# Designing a minibinder against an Agrococcus antitoxin: what each change does

The surface to cover is a greasy strip between two helices, with an acidic loop at one end and a few basic side chains nearby. It belongs to an Xre/MbcA/ParS-like antitoxin toxin-binding domain protein from Agrococcus, and the binder is a 72-residue helical minibinder. Structures and outcomes here are all computed, not measured: each verdict reflects how a structure prediction model scores the variant's interface.

Target sequence: MRDKSLRLTVAFRESELPIIEQAAHRLGMSVSDYASYALSRMATQELGHGARAADLNSERYPSRRSLRPVRERALMPMPEVVRQLREFLGPQLLSLTVDASVDQIKSWAREDTQPQGDHERRLREAHEVWQLVVSVESSKTTRAWWMSMKDGLDDLSPAEAIAKDQAAAVMSVARDFLEAG

Starting binder sequence: MTREERRLRLFAILIRLYARENVGEYDDAESLADAVIEWAEEQGYIDVMGRKPLEELIDIIIEIILREEEEE

Here is the predicted structure of the unmutated complex.
């Protein structure tokens, strides 16, 4: 008896395919990777296994912010996200990572303005990537990783890739980095 | 573009952002360069790029910034 991966063929209506492709491309995933992820998450949620959903979706995911039965999970306020990332990356590397000026970053941290649209998304994505890698590696190693070109990102650094809205690819490279280590 | 060229562009962008923000706080090129080198050490850039190449890049960028300041 041998181990086996299960492969499923799914059919979509022609009208549904463009929506699925847009969602996958927005996340920087292939359609196949997106479908596998989305189906696993939906099936787990339908069965009422919230903690299990976290386990299925991030089997290799370091649990700095565990999704297992946390009675309450609130998104970190955006000014705190900006402050943490600025402390970790410095304003210049953060500016490059989210494609925003250093003055904008200062304004967001002081709560004089609010990041919106692409900036808000990139900040949340960068914070998630940072938290994943730093939960296993030192801050110094994580910062060096953030600036280093990756084959899996077409020779972009994680900083540059996040600015180009490729954070899903950065997360995949991060998971591979941590599994190899 | 080669990996070395990409690395140089990345660090040039970072150095320029910092030096431009701080150029008005220093009276001469050497003071500014020393400050930028200290900042780059704090950021860990030496571990990625190496000290000598980074210091050479900093010197070049500071010369450019100071020339731009005098023209403007």
């Amino acid at each position: 008896m041998r181990d086996k991966s299960l492969r499923l063929t799914v059919a979509f209506r022609e009208s549904e395919l463009p929506i699925i492709e847009q969602a996958a491309h927005r996340l920087g995933m292939s359609v196949s990777d997106y479908a596998s992820y989305a189906l696993s998450r939906m099936a787990t949620q339908e069965l009422g296994h919230g903690a299990r959903a976290a386990d299925l979706n991030s089997e290799r995911y370091p649990s700095r912010r565990s999704l297992r039965p946390v009675r309450e999970r609130a998104l970190m306020p955006m000014p705190e996200v900006v402050r943490q990332l600025r402390e970790f990356l410095g304003p210049q590397l953060l500016s490059l990572t989210v494609d925003a000026s250093v003055d904008q970053i200062k304004s967001w941290a002081r709560e004089d303005t609010q990041p919106q649209g692409d900036h808000e998304r990139r900040l949340r994505e960068a914070h998630e990537v940072w938290q994943l890698v730093v939960s296993v590696e030192s801050s110094k190693t994580t910062r060096a990783w953030w600036m280093s070109m990756k084959d899996g990102l077409d020779d972009l650094s994680p900083a540059e890739a996040i600015a180009k809205d490729q954070a899903a690819a950065v997360m995949s490279v991060a998971r591979d980095f941590l599994e190899a280590g | 573009m080669t990996r070395e060229e990409r690395r140089l562009r990345l660090f040039a962008i970072l150095i320029r952002l910092y030096a431009r923000e701080n150029v008005g706080e220093y009276d001469d090129a050497e003071s500014l360069a020393d400050a930028v080198i200290e900042w780059a050490e704090e950021q860990g850039y030496i571990d990625v790029m190496g000290r000598k190449p980074l210091e050479e890049l900093i010197d070049i960028i500071i010369e450019i910034i100071l020339r731009e300041e005098e023209e403007e």

On the target, L93, L96, M147 and A159 supply the grease, D151, D154, D155 and E160 the acid, and K140 and R143 the base. The starting binder covers them mostly with helix 1, while helices 2 and 3 add contacts at the edge. Each variant below is built on the parent, meaning the best design so far.

## E21→L

E21 sits towards the end of binder helix 1 and forms a salt bridge with target K106. The change swaps that acid for a greasy leucine.

Effect on affinity, E21→L: strongly detrimental, as predicted. The model no longer settles on a reliable placement for the binder. Leucine cannot pair with a lysine, which probably contributes, though one lost salt bridge hardly explains the whole collapse. The parent stays as it was.

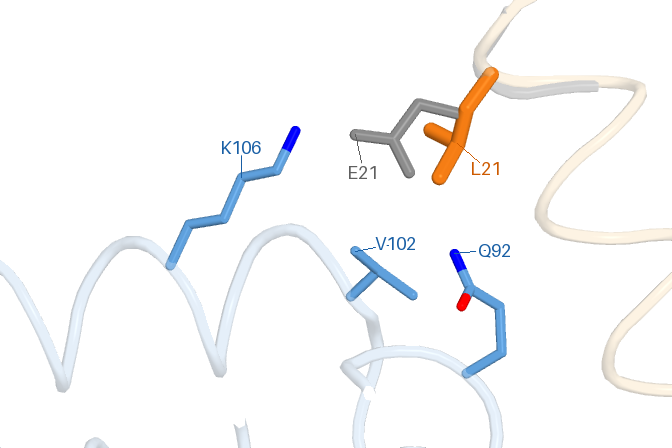
Close-up of E21→L laid onto the earlier design's pose, with the old side chain gray, the new one orange and target residues Q92, V102 and K106 blue. Dashes in these pictures mark polar contacts in a single prediction; some don't hold up in repeat predictions, and the text doesn't count them.

## R3→K, R6→K and R7→Q

These three changes sit together at the start of helix 1. R3 bridges to target D151 and D155 and rests against M149; R6 touches M149 and D155; R7 touches M149 alone.

The R3→K, R6→K, R7→Q variant's engagement with the target likely intensifies, and it becomes the new parent. K3 keeps its salt bridge with D151 but not the one with D155, and K6 keeps both of its contacts. The Q7 side chain now hydrogen-bonds to the backbone of M147 and M149, and L10 also reaches M149. The new hydrogen bonds may be what helps, but the three changes arrive together, so none can claim the credit.

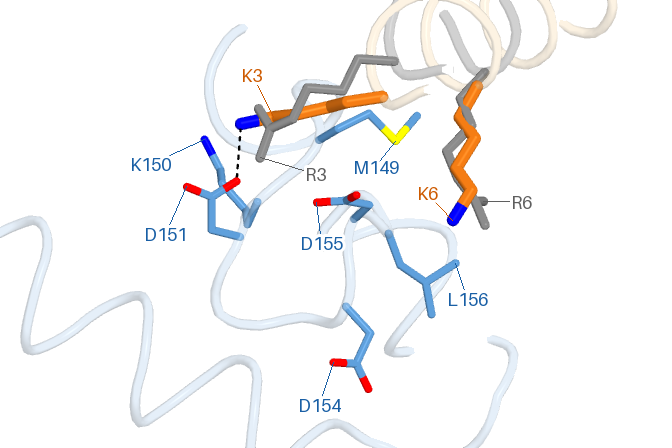
Close-up of R3→K and R6→K, with target residues M149, K150, D151, D154, D155 and L156.

## Q43→L

Q43, on helix 2, lies against target R143. Leucine is similar in size but has no polar group.

The Q43→L variant is predicted to bind the target about as well, so the parent is kept. L43 still lies against R143, and its backbone hydrogen-bonds to that residue. Similar bulk in the same place probably explains the small effect.

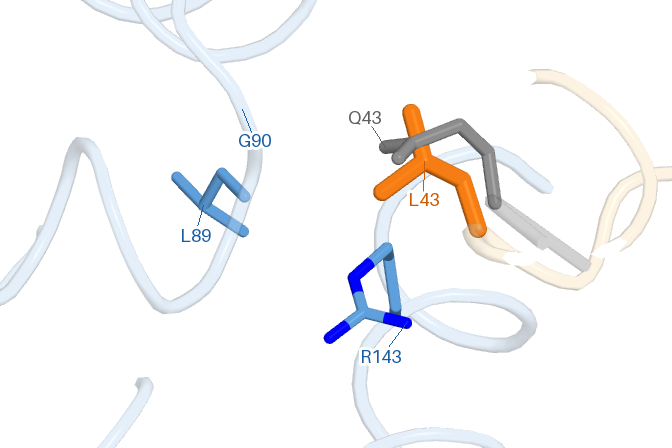
Close-up of Q43→L, with target residues L89, G90 and R143.

## K3→E

K3 now holds the salt bridge with D151 and lies against M149 and D155. The change reverses its charge.

K3→E is a large predicted loss for binding, and the parent stands. The model finds no dependable pose. A negative side chain facing D151 and D155 should be repelled where lysine was attracted, which is the likely reason.

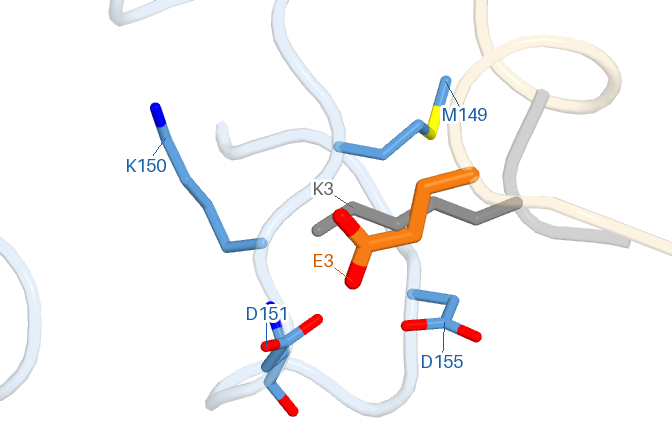
Close-up of K3→E laid onto the earlier design's pose, with target residues M149, K150, D151 and D155.

## Q7→Y

The Q7 side chain hydrogen-bonds to the backbone of M147 and M149 and also touches M149. Tyrosine is much larger and aromatic.

Note re Q7→Y: it is predicted to weaken affinity for the target severely, and the parent is unchanged. Again the binder has no trustworthy placement. Tyrosine's extra bulk probably does not suit a spot where glutamine fits closely.

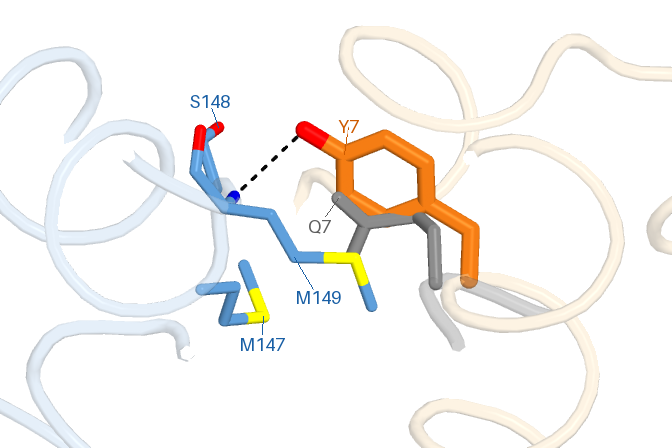
Close-up of Q7→Y, with target residues M147, S148 and M149.

## V48→E

V48, on helix 3, makes greasy contact with target A144 and M147. The change puts a charge there.

With V48→E in place, the binder appears to underperform the parent by a wide margin in the model, and the parent carries on. E48 still touches A144 and gains a hydrogen bond to S148, but it loses M147. The pose shifts too, separating K3 from D155 and L10 from E160. A charged group is probably a poor trade for valine beside alanine and methionine.

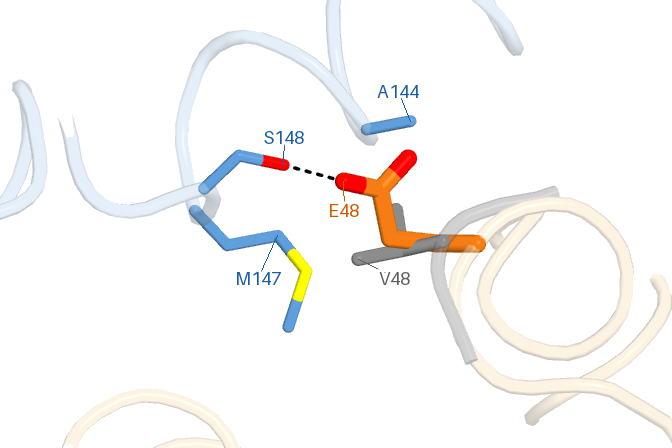
Close-up of V48→E with the old binder laid onto the new pose, and target residues A144, M147 and S148.

## E41→L

E41, on helix 2, does no more than graze target K140. The change removes its charge.

Effect on affinity, E41→L: none expected, and the parent is retained. L41 has no lasting contact with the target. Elsewhere, binder E56 and D59 pick up contacts with target Y37 and R2. The position probably matters little because it had so little contact to lose.

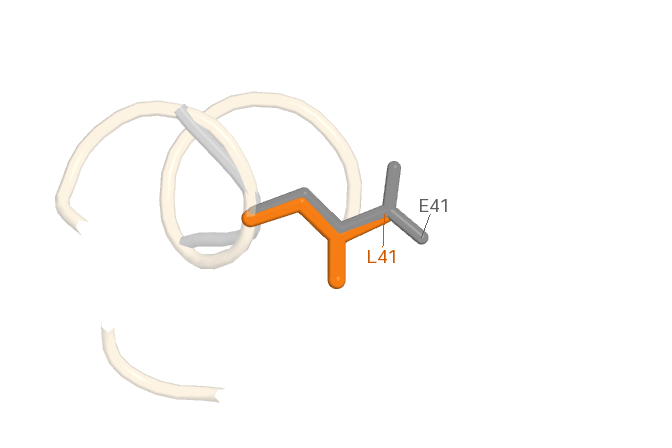
Close-up of E41→L with the old binder laid onto the new pose, where no target residue is close enough to be drawn.

## L10→F

L10, in the middle of the helix 1 contact face, touches L96, M147, M149 and E160. Phenylalanine is larger, flat and still greasy.

The L10→F variant's engagement with the target likely intensifies by a large step, and it becomes the new parent. F10 keeps all four contacts and adds L93, S157 and A159. This is a single change, so the gain belongs to it, and the larger aromatic ring probably covers more of the greasy strip.

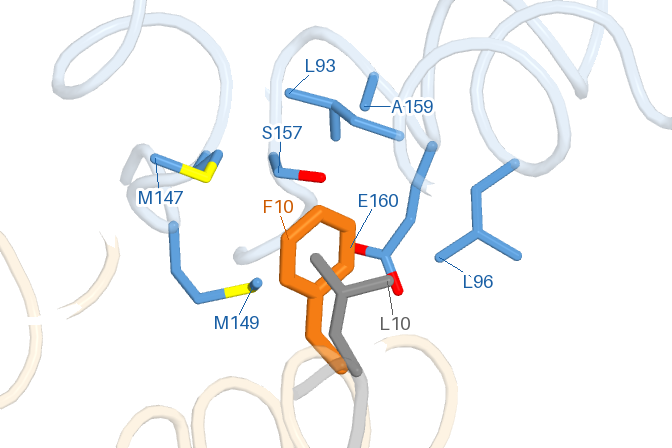
Close-up of L10→F with the old binder laid onto the new pose, and target residues L93, L96, M147, M149, S157, A159 and E160.

## Q43→L, now beside F10

The same change is made on the new parent, where Q43 only skims L89, G90, R143 and M147.

The Q43→L variant is predicted to bind the target worse this time, so glutamine stays. L43 again lies against R143, with its backbone hydrogen-bonded to it. But the pose shifts: D47 loses its salt bridge with K140 and V48 loses M147, while E21 gains a hydrogen bond to Q92. The lost salt bridge is a more plausible cost than anything L43 does itself.

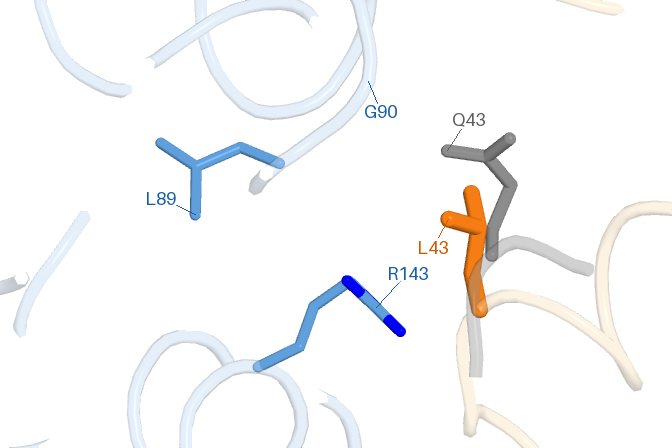
Close-up of Q43→L in the F10 parent, with target residues L89, G90 and R143.

## F11→M, R16→P and D59→W

F11 touches target M147. R16, also on helix 1, and D59, on helix 4, have no lasting target contact.

F11→M, R16→P, D59→W is a large predicted loss for binding, and the parent is kept. No reliable pose remains. Proline tends to disrupt helices, and helix 1 carries most of the interface, so R16→P is the natural suspect, though nothing here separates the three.

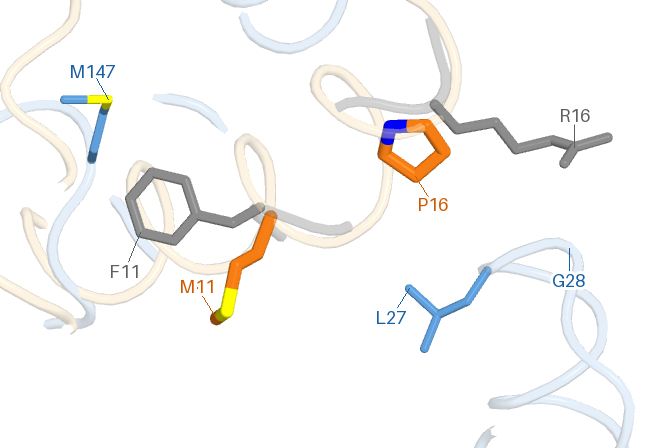
Close-up of F11→M and R16→P laid onto the earlier design's pose, with target residues L27, G28 and M147.

## K3→R, K6→R and Q43→N

K3 touches M149 and D155 and bridges to D151, K6 lies against D155, and Q43 skims its neighbors. Two changes restore arginine; the third shortens the glutamine.

Note re K3→R, K6→R, Q43→N: the model expects much weaker affinity for the target, and the parent holds. Yet R3 bridges to both D151 and D155, and the R6 side chain hydrogen-bonds to the backbone of D155. N43 still only skims the target, and V48 loses M147. These contacts do not explain so large a drop.

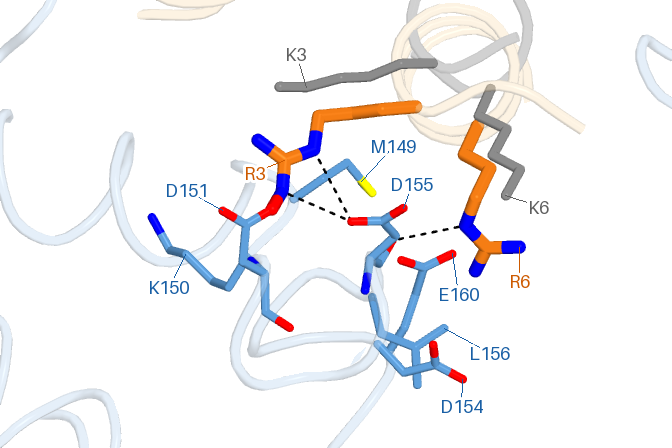
Close-up of K3→R and K6→R, with target residues M149, K150, D151, D154, D155, L156 and E160.

## Y45→L

Y45, on helix 3, rests against target M147. Leucine is smaller and has no hydroxyl.

With Y45→L in place, the binder appears to outbind the parent in the model, and it becomes the new parent. L45 keeps M147 as the pose shifts. The Q43 side chain now hydrogen-bonds to the backbone of L89 and lies against R143, and L17 reaches L96; W39 loses Q92 and V48 loses M147. The smaller side chain may let the binder settle into this arrangement.

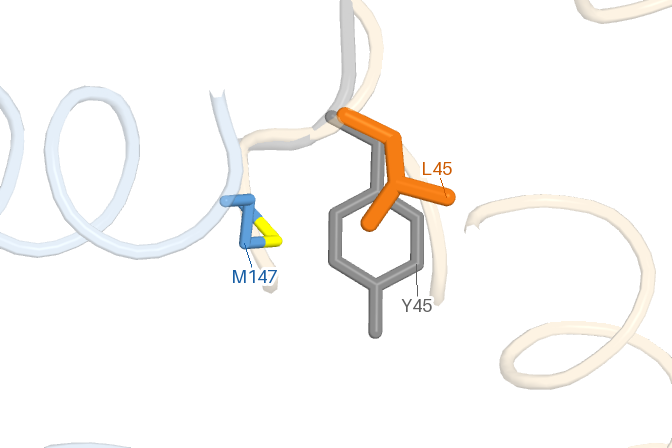
Close-up of Y45→L with the old binder laid onto the new pose, and target residue M147.

## R51→Y

R51, at the start of helix 4, has no lasting contact with the target. The change trades its charge for an aromatic ring.

Effect on affinity, R51→Y: none expected, and the parent remains. Y51 makes no steady contact either, although the pose shifts. The side chain is probably just too far from the interface to matter.

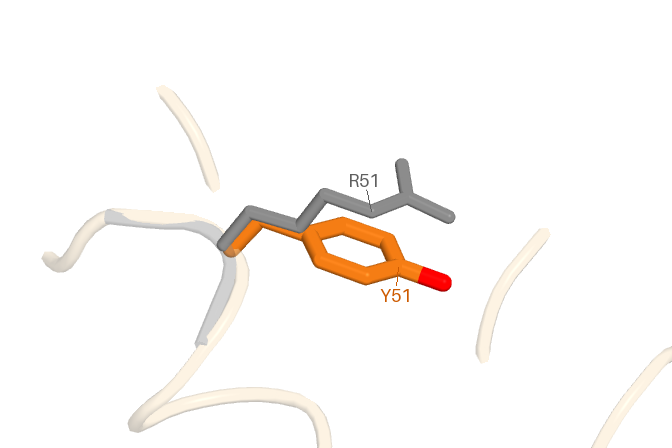
Close-up of R51→Y with the old binder laid onto the new pose, where no target residue is close enough to be drawn.

## K3→R, K6→R and F10→M

K3 and K6 hold the acidic loop, K6 with a side-chain hydrogen bond to the backbone of D154. F10 covers L93, L96, M147, M149, A159 and E160.

The K3→R, K6→R, F10→M variant's engagement with the target likely fades, and the parent stays. R3 bridges to D151 and D155, and R6 bonds to the backbone of D155 instead. M10 gains S157 but loses L93 and A159. Q7 loses its bond to the M149 backbone, and I13 and L17 lose L96, while W39 regains Q92. Methionine's thinner coverage probably hurts, but the arginines came with it.

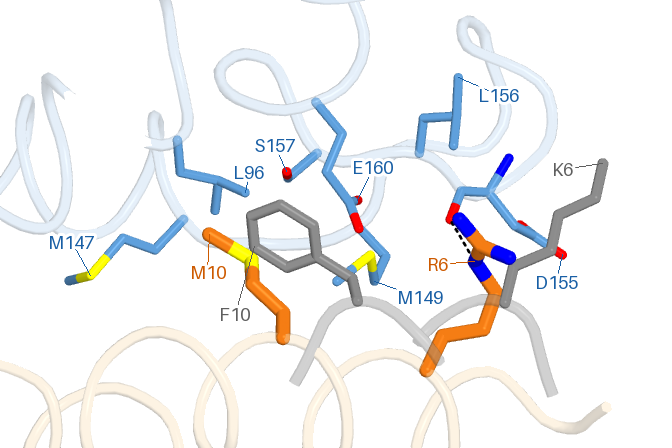
Close-up of F10→M and K6→R, with target residues L96, M147, M149, D155, L156, S157 and E160.

## F10→R, L14→F and E42→D

F10 fills the greasy strip, L14 touches Q92, L93 and L96 beside it, and E42 skims R143.

The F10→R, L14→F, E42→D variant is predicted to bind the target far worse, so the parent is kept. R10 bridges to E160, and F14 reaches L93, L96, M147, S157 and A159. D42 still only skims the target. The pose shifts, and Q7 loses its bond to the M147 backbone. A charge in place of F10 is probably costly in such a greasy spot, even with F14 nearby, but the changes are not separated.

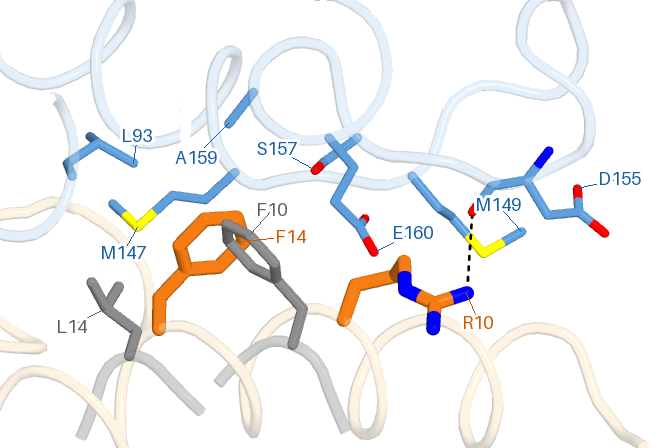
Close-up of F10→R and L14→F, with target residues L93, M147, M149, D155, S157, A159 and E160.

## The best design

The best design is the parent carrying R3→K, R6→K, R7→Q, L10→F and Y45→L. It is predicted to bind far better than the starting binder, with a confident modelled interface.

Best binder sequence: MTKEEKQLRFFAILIRLYARENVGEYDDAESLADAVIEWAEEQGLIDVMGRKPLEELIDIIIEIILREEEEE

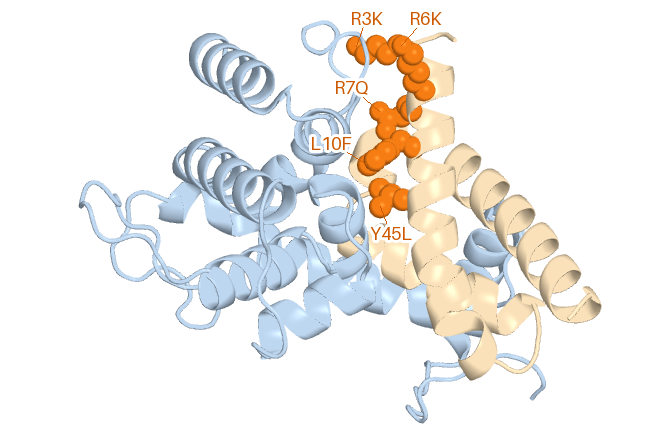
The whole final complex, with the target pale blue, the binder pale orange and the side chains that differ from the start shown as orange spheres.

## What this target wants from a binder

The predictions favor a helix 1 that is greasy in the middle and positive at its start. Position 10 matters most clearly: phenylalanine beats leucine there, and the variants with methionine or arginine do worse, though in company with other changes. Around it, F11, I13, L14 and L17 extend the greasy contact.

Position 3 needs a positive charge facing D151 and D155, and glutamate there is strongly disfavored. Lysine at 3 and 6 belongs to the best design, but whether it truly beats arginine is unresolved, since arginine was never compared alone. Position 7 favors glutamine, which can bond to the M147 and M149 backbone, over bulky tyrosine. Position 21 favors glutamate over leucine; its partner is K106 at the start and Q92 in the best design.

On helix 3, leucine suits position 45 against M147, D47 pairs with K140, and position 48 should stay small and greasy. On helix 2, glutamine at 43 is the safer choice, since leucine is neutral in one parent and worse in another. Positions 41 and 51 look tolerant of the changes tried.

What to avoid is negative charge facing the acidic loop, charge against the greasy strip and, more tentatively, proline within helix 1.